Designing a nanobody against the UPF0235 protein A7E75_03995

The target was A7E75_03995, a small UPF0235 family protein from Desulfuromonadales.

Target sequence: MSGCLTPSDAGVLLDIHVQPRASRNELAGLQGDCLKLRLTSPPVEGAANKACREFIAKLLGVAKSRVTLVSGDKSRHKRLLIEGMTVEEVRSVLS

The site on the target combined helix residues (F55, K58, L59, L60, S92, V93, L94), strand residues (E26, L27, G29, L35) and loop residues (M1, R24, N25, G61, S95). The binder was a 124-residue nanobody, numbered sequentially rather than by an antibody scheme.

Starting binder: QVQLVESGGGLVQAGDSLTLSCAASGRGFSRLNSGWFRQHPGKEREFVASITRIFGNTYYADSVKGRFTISRDDVKNMVYLQMNSLKPEDTAVYYCAARRKVLPTTKPEEWDYWGQGTQVTVSS

In silico complex, binder last:
Amino acid sequence: MSGCLTPSDAGVLLDIHVQPRASRNELAGLQGDCLKLRLTSPPVEGAANKACREFIAKLLGVAKSRVTLVSGDKSRHKRLLIEGMTVEEVRSVLS
Amino acid sequence: QVQLVESGGGLVQAGDSLTLSCAASGRGFSRLNSGWFRQHPGKEREFVASITRIFGNTYYADSVKGRFTISRDDVKNMVYLQMNSLKPEDTAVYYCAARRKVLPTTKPEEWDYWGQGTQVTVSS
């Protein structure tokens, strides 16, 4: 079972590994403790962070304001908080 | 809760083109990946093509790559399969399918919703 999801008082923490400057946007699977995401965005932290939040919000069908970057602002390993969802709800979309 | 209805099948000559359509009804189509499978007489369903809902990534079986194109229209809740350069080997019942899980797959047992199928017959 994926270890990329952690319950939190406000919702679910999701651990992501982002590969920027990919040839196409693509959800590359679940690896170890991370959801793997390829993005065409540049490797600069602002662009990848914005794309990651937008993609995850669209994937889960929630408003972008409910998806916030908790850590990894300058890292390929990012942690997002998804408000108002349970681990089971998020897992049902991913696996 | 999603229902899929295929149309556009028929009898054509080798080398012809044909467009299959799949109309989706019910809520939640935009949250599903879409695909096409086909079943030759006496065989199990085999993967033809799929398209993901998030990025529109397309995947094709080797036997149809370069000849078939899958597309979707989330406003009209439609999935299409444009089939060009048809061969007698393409003769099959074609099924529209949809899947809730986000990662792509070619395994029929991992797809959640299925249409009734539409017959495509390609004469030599």
């Amino acid at each position: 079972m994926s270890g990329c999801l952690t319950p939190s008082d406000a919702g679910v923490l999701l651990d992501i590994h982002v590969q920027p400057r990919a040839s196409r946007n693509e959800l590359a699977g679940l690896q170890g403790d991370c959801l793997k995401l390829r993005l065409t965005s540049p490797p600069v932290e602002g662009a990848a962070n914005k794309a990651c939040r937008e993609f995850i919000a669209k994937l889960l069908g929630v408003a972008k304001s409910r998806v916030t970057l908790v850590s990894g602002d300058k890292s390929r390993h990012k942690r997002l908080l998804i408000e108002g969802m349970t681990v089971e709800e998020v897992r049902s979309v991913l696996s | 809760q999603v229902q899929l209805v295929e149309s556009g099948g028929g009898l054509v000559q080798a080398g012809d083109s044909l467009t299959l359509s799949c109309a989706a009804s019910g809520r939640g189509f935009s949250r599903l990946n879409s695909g096409w499978f086909r079943q030759h007489p006496g065989k199990e369903r085999e993967f033809v093509a799929s398209i993901t809902r998030i990025f529109g990534n397309t995947y094709y079986a080797d036997s149809v790559k370069g000849r078939f194109t899958i597309s979707r229209d989330d406003v009209k809740n439609m999935v299409y399969l444009q089939m060009n350069s048809l061969k007698p080997e393409d003769t099959a019942v074609y099924y529209c399918a949809a899947r809730r899980k986000v990662l792509p797959t070619t395994k029929p047992e991992e797809w959640d919703y299925w249409g009734q199928g539409t017959q495509v017959t390609v004469s030599s």

All structures and outcomes here were computed, and none was measured. Each trial was made from, and compared with, the best design so far, called the working design. Mutations always refer to the binder, which began without a reliable pose on the target.

Trial 1 made R53→W + I54→P + N57→S in CDR2, together with K101→G in CDR3. The mutations compromised predicted affinity. Neither version had a dependable pose, so contacts could not explain the loss.

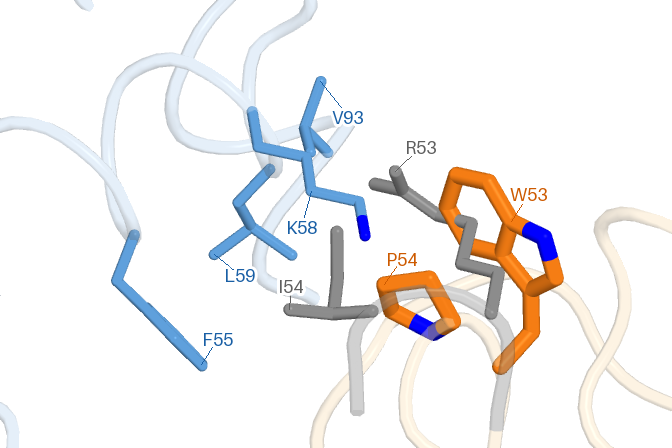
I54→P and R53→W near target F55, K58 and L59, with old side chains gray, new ones orange and target residues blue. Throughout, dashed lines are the polar contacts of just the one model drawn; the text follows the consensus of the predictions, so the two can differ.

Trial 2 tried F55→S + K101→H, at positions with no established contacts. Predicted binding went down against the working design, and the pose remained unresolved.

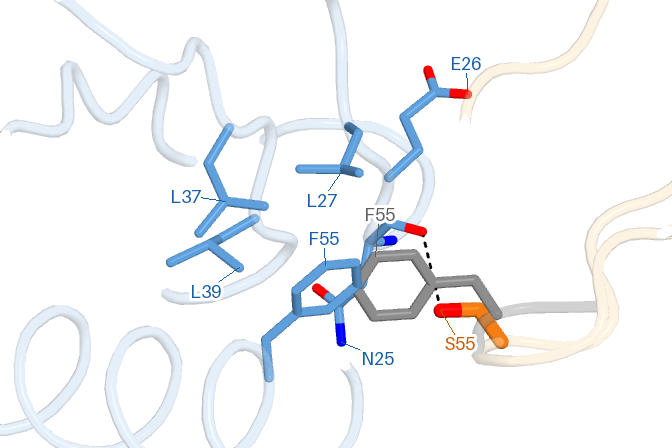
F55→S near target N25, L27 and F55.

Trial 3 tested N57→G + V102→T, again without known partners. Once these were introduced, the nanobody was expected to bind more weakly. No trustworthy pose emerged to show why.

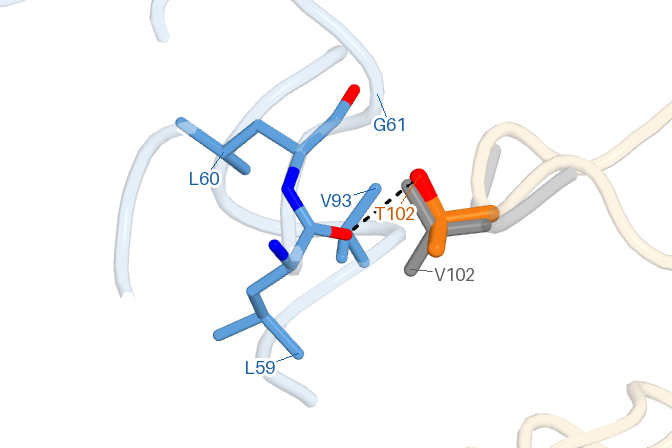
V102→T near target L59 and V93, with the old binder overlaid on the new pose.

Trial 4 made F55→Y + T58→P in the still unplaced CDR2. The pair boosted predicted affinity and was carried forward. A credible pose appeared, with binder Y55 against target N25, F55 and K58, and the binder P58 backbone hydrogen-bonded to target R24. Tyrosine may have suited this partly polar patch, and proline may have stiffened the loop, but their effects were not separated.

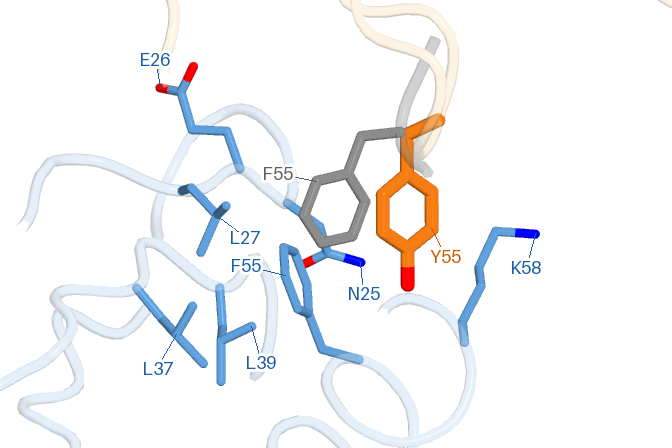
F55→Y near target N25, F55 and K58.

Trial 5 combined Y59→Q + R100→M + K101→S + V102→Y. Binder Y59 had hydrogen-bonded to target E26, R100 had grazed target V93, K101 had touched target S95, and V102 had nestled among target L27, L59, V93 and L94. Predicted binding fell sharply. The pose became unreliable, perhaps because tyrosine crowded the hydrophobic space that valine had filled.

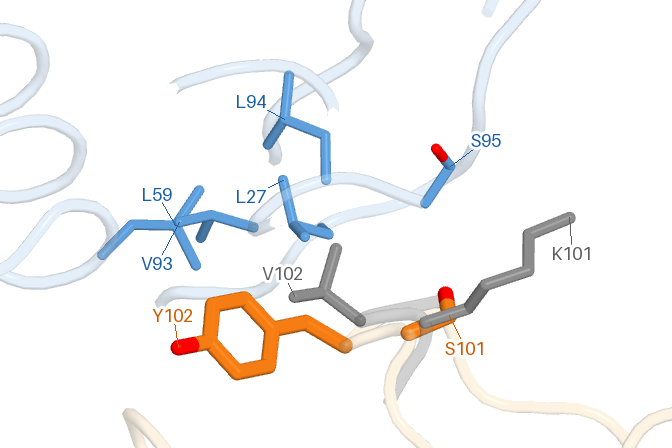
V102→Y and K101→S overlaid on the earlier pose, near target L27, V93 and S95.

Trial 6 tested R53→W + K101→R. Binder R53 had lain against target L59 and hydrogen-bonded to its backbone, while K101 had touched target S95. With both introduced, the nanobody became a much tighter predicted binder and the new working design. Binder W53 rested on target L59, whose backbone now bonded to binder R31, and binder R101 bonded to the backbones of target S92 and S95. Better hydrophobic burial or the added hydrogen bonds could have been responsible.

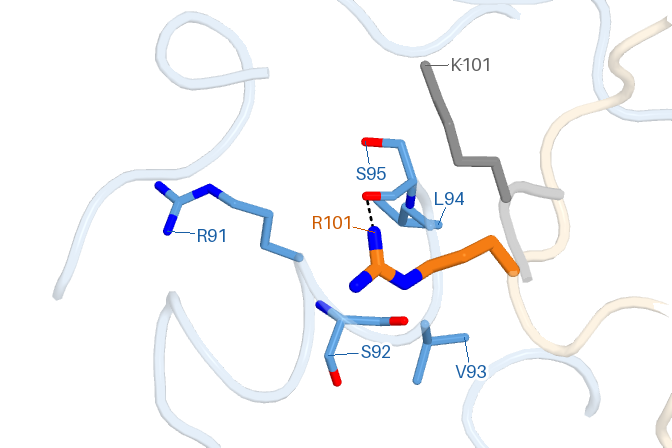
K101→R near target S92 and S95.

Trial 7 made Y55→R + Y59→F. Binder Y55 had contacted target N25 and F55, and binder Y59 had bonded to target E26. The mutations severely compromised modelled affinity and left no convincing pose. Phenylalanine lacks the hydroxyl for that bond, and arginine may have been unwelcome near target K58.

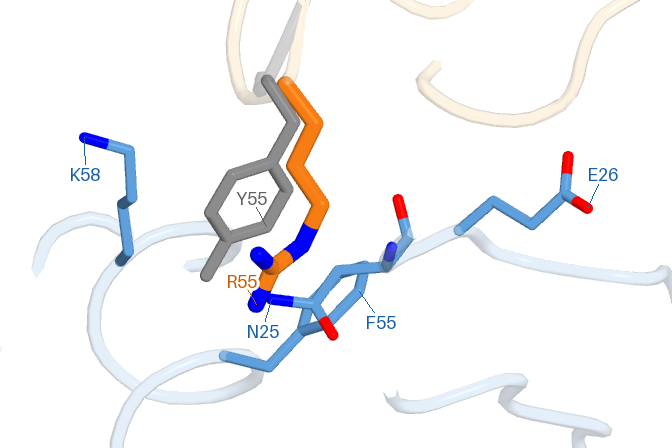
Y55→R overlaid on the earlier pose, near target N25, F55 and K58.

Trial 8 tried I54→T + Y55→W + N57→L + R101→T. Binder I54 had packed against target F55, K58 and L59, and Y55 against target N25 and F55. Binder N57 had touched target R24 and bonded to the target N25 backbone, as R101 had to target S92 and S95. Predicted binding dropped steeply. The pose was lost, plausibly because packing and hydrogen bonds were disturbed together.

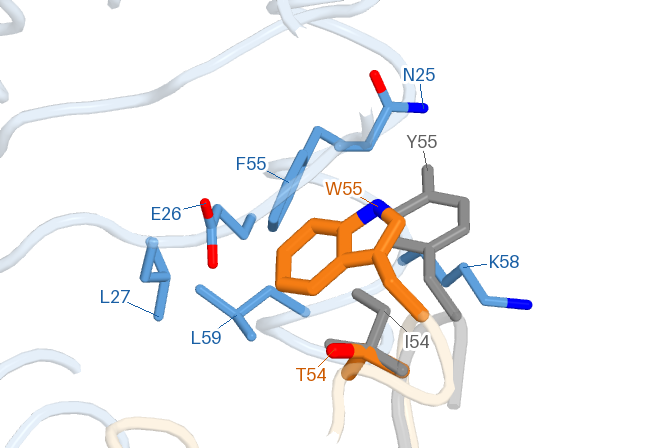
Y55→W and I54→T overlaid on the earlier pose, near target N25, F55 and L59.

Trial 9 combined I54→L + G56→L + R101→K + P104→F. Binder I54 and R101 held the contacts just described, while G56 and P104 had no lasting ones. Once mutated, the nanobody was predicted to bind more tightly and became the working design. Binder L54 kept the same partners, K101 retained only target S95, and L56 and F104 made no consistent contact. These contacts did not explain the gain.

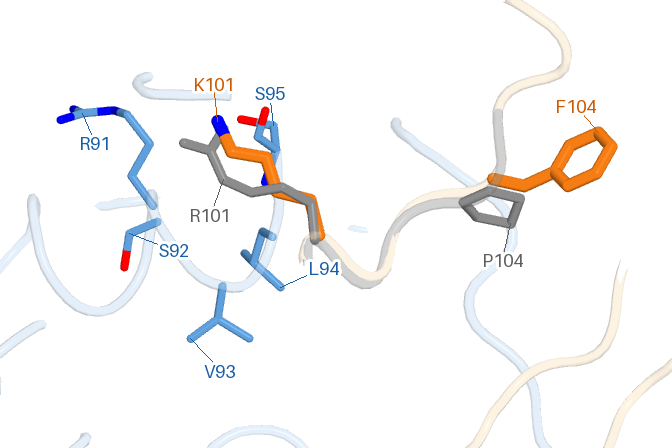
R101→K and P104→F, with target S92 through S95.

Trial 10 made L54→R + Y55→T + V102→Y + L103→M. Binder L54 and Y55 had flanked target F55. Binder V102 and L103 had covered the patch around target L27 and formed backbone hydrogen bonds with target V93 and L94, respectively. The mutations greatly reduced predicted affinity. No reliable pose survived, probably because both hydrophobic anchors were altered.

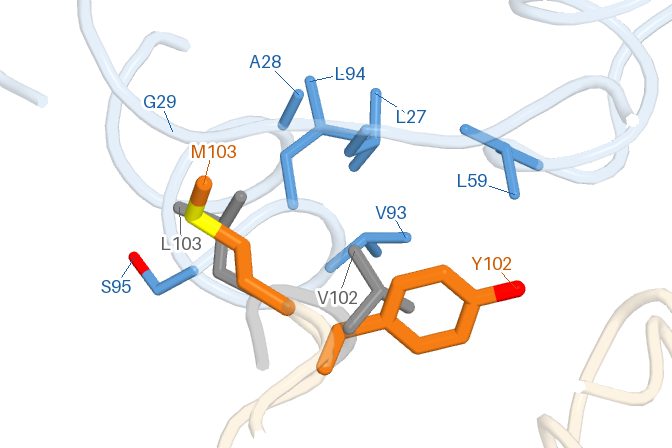
L103→M and V102→Y near target L27, V93 and L94.

Trial 11 tested L54→Y + P58→L. Binder L54 had touched target F55, K58 and L59, and the binder P58 backbone had bonded to target R24. Predicted binding stayed about level, and the working design was retained. Binder Y54 also reached target L27, while L58 preserved the backbone bond, suggesting room for other hydrophobic residues at both positions.

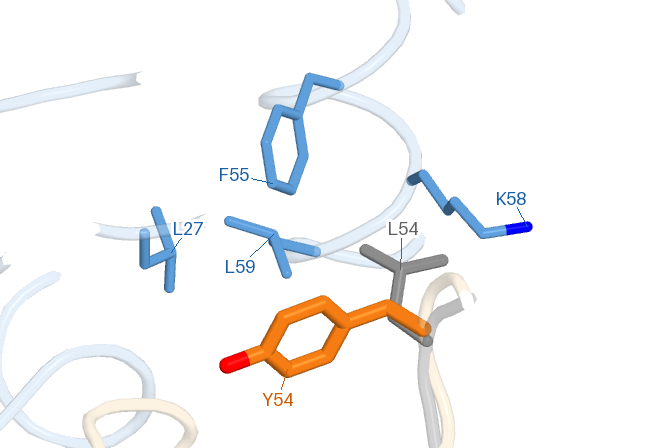
L54→Y near target L27, F55, K58 and L59.

Trial 12 tried Y55→F + P58→T, reverting the residues that contacted target N25 and F55 and bonded to target R24. With these restored, the nanobody became a weaker predicted binder. Binder F55 kept the packing, but T58 only brushed target R24, and binder L103 traded target M1 for L30. The missing backbone bond may have contributed.

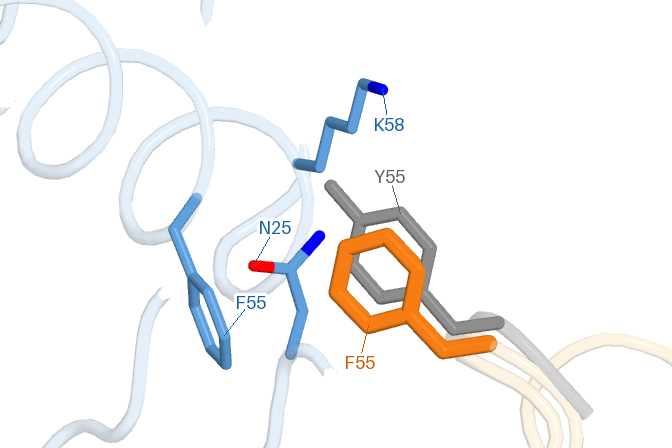
Y55→F near target N25, F55 and K58.

Trial 13 made R31→K in CDR1 together with L54→Q. Binder R31 had bonded to the target L59 backbone, and L54 had packed against target F55, K58 and L59. The pair badly compromised computed affinity, and the pose became uncertain. Glutamine probably suited that greasy surface poorly, and lysine may not have reproduced arginine's bond.

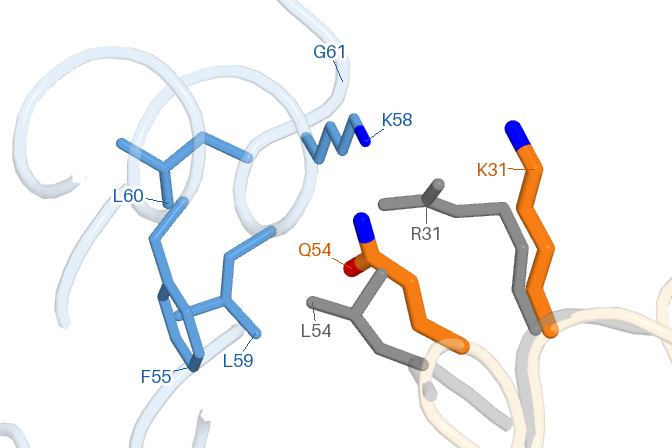
L54→Q and R31→K overlaid on the earlier pose, near target F55 and L59.

Trial 14 tested N57→E + P58→L, where binder N57 had bonded to the target N25 backbone and P58 to target R24. Predicted binding went far down, with no dependable pose. Since P58→L had been tolerated alongside L54→Y, suspicion fell on the glutamate, which cannot donate a side-chain hydrogen bond and may have been repelled by target E26.

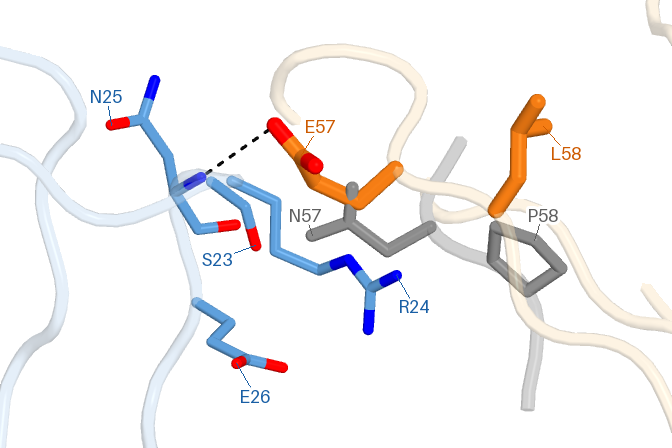
N57→E and P58→L near target R24, N25 and E26.

Trial 15 tried Y55→T + Y59→E, replacing the tyrosines that contacted target N25 and F55 and bonded to target E26. Once these were introduced, the nanobody became a far weaker predicted binder. Binder E59 formed a salt bridge with target R24 but sat near the like-charged E26. Binder T55 scarcely reached its partners, and L103 lost target L94. Repulsion and lost packing apparently outweighed the bridge.

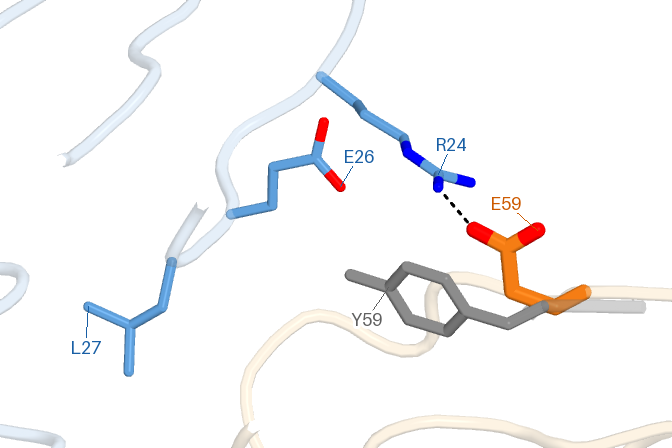
Y59→E near target R24 and E26.

Trial 16 made L54→V + R100→Y. Binder L54 had packed against target F55, K58 and L59, while R100 had grazed target V93. The mutations cut predicted affinity heavily. Both positions kept their partners, yet binder K101 lost its bond to target S95, and L103 lost target M1 and G29. CDR3 may have shifted, through either change.

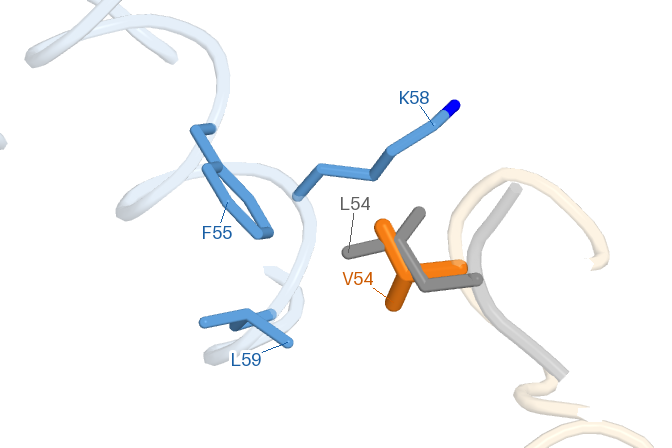
L54→V near target F55, K58 and L59.

Trial 17 tested L54→I + Y55→H, at the two residues flanking target F55. Predicted binding went down against the working design. Both kept their partners, while binder W53 gained target K58 and L103 lost target M1. These small changes offered no clear explanation.

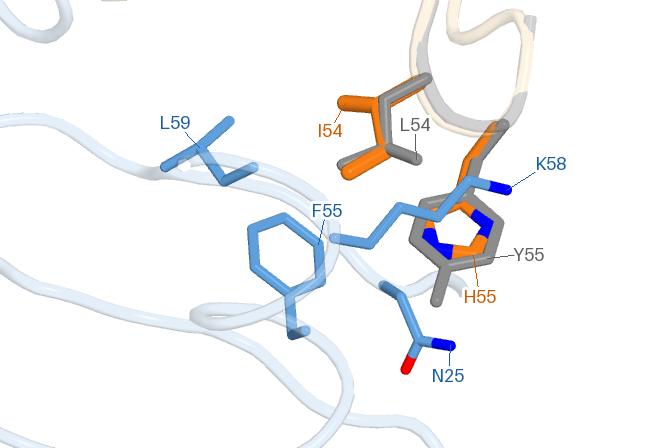
L54→I and Y55→H near target N25, F55 and L59.

Trial 18 combined R31→D + W53→L + Y55→M + Y59→V. Binder R31 and W53 had engaged target L59, Y55 had touched target N25 and F55, and Y59 had bonded to target E26. So altered, the nanobody was expected to bind far more weakly. It had no reliable pose, plausibly because three aromatic side chains and two hydrogen bonds were removed together.

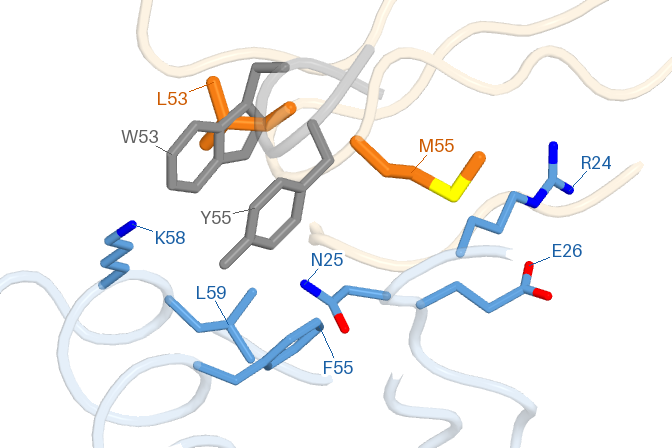
Y55→M and W53→L overlaid on the earlier pose, near target N25, F55 and L59.

The best design overall came from trial 9. It carried R53→W + I54→L + F55→Y + G56→L + T58→P + P104→F, had a confidently modelled interface, and was predicted to bind far better than the start.

Final binder: QVQLVESGGGLVQAGDSLTLSCAASGRGFSRLNSGWFRQHPGKEREFVASITWLYLNPYYADSVKGRFTISRDDVKNMVYLQMNSLKPEDTAVYYCAARRKVLFTTKPEEWDYWGQGTQVTVSS

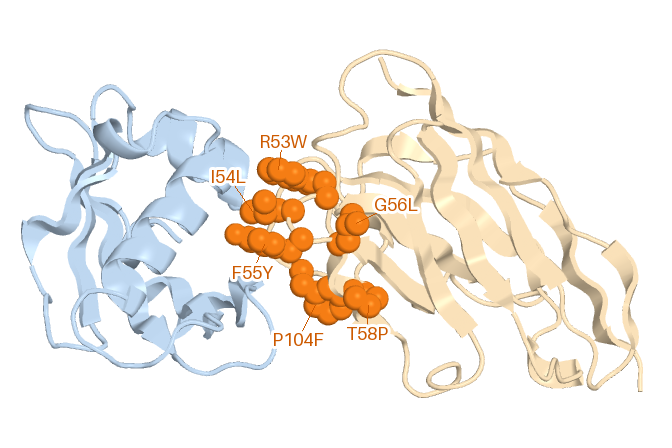
The final complex, with the target pale blue, the binder pale orange and side chains that differ from the start as orange spheres.

The predictions favored two hydrophobic anchors, although mutations always came in groups and individual preferences remained inferences. In CDR2, binder W53, L54 and Y55 covered the surface around target F55, K58 and L59, with a sizeable hydrophobic residue favored at 54 and tyrosine at 55. In CDR3, aliphatic V102 and L103 covered target L27 and L94 and paired with the target backbone.

Around these anchors, the models favored hydrogen bonds from binder R31 to the target L59 backbone, N57 to the target N25 backbone, Y59 to target E26, and lysine or arginine at 101 to the target S95 backbone. Proline, or possibly leucine, at binder position 58 kept the backbone bond to target R24. The predictions argued against small or strongly polar residues at binder positions 54 and 55, acids at 57 and 59, and a bulky ring at 102.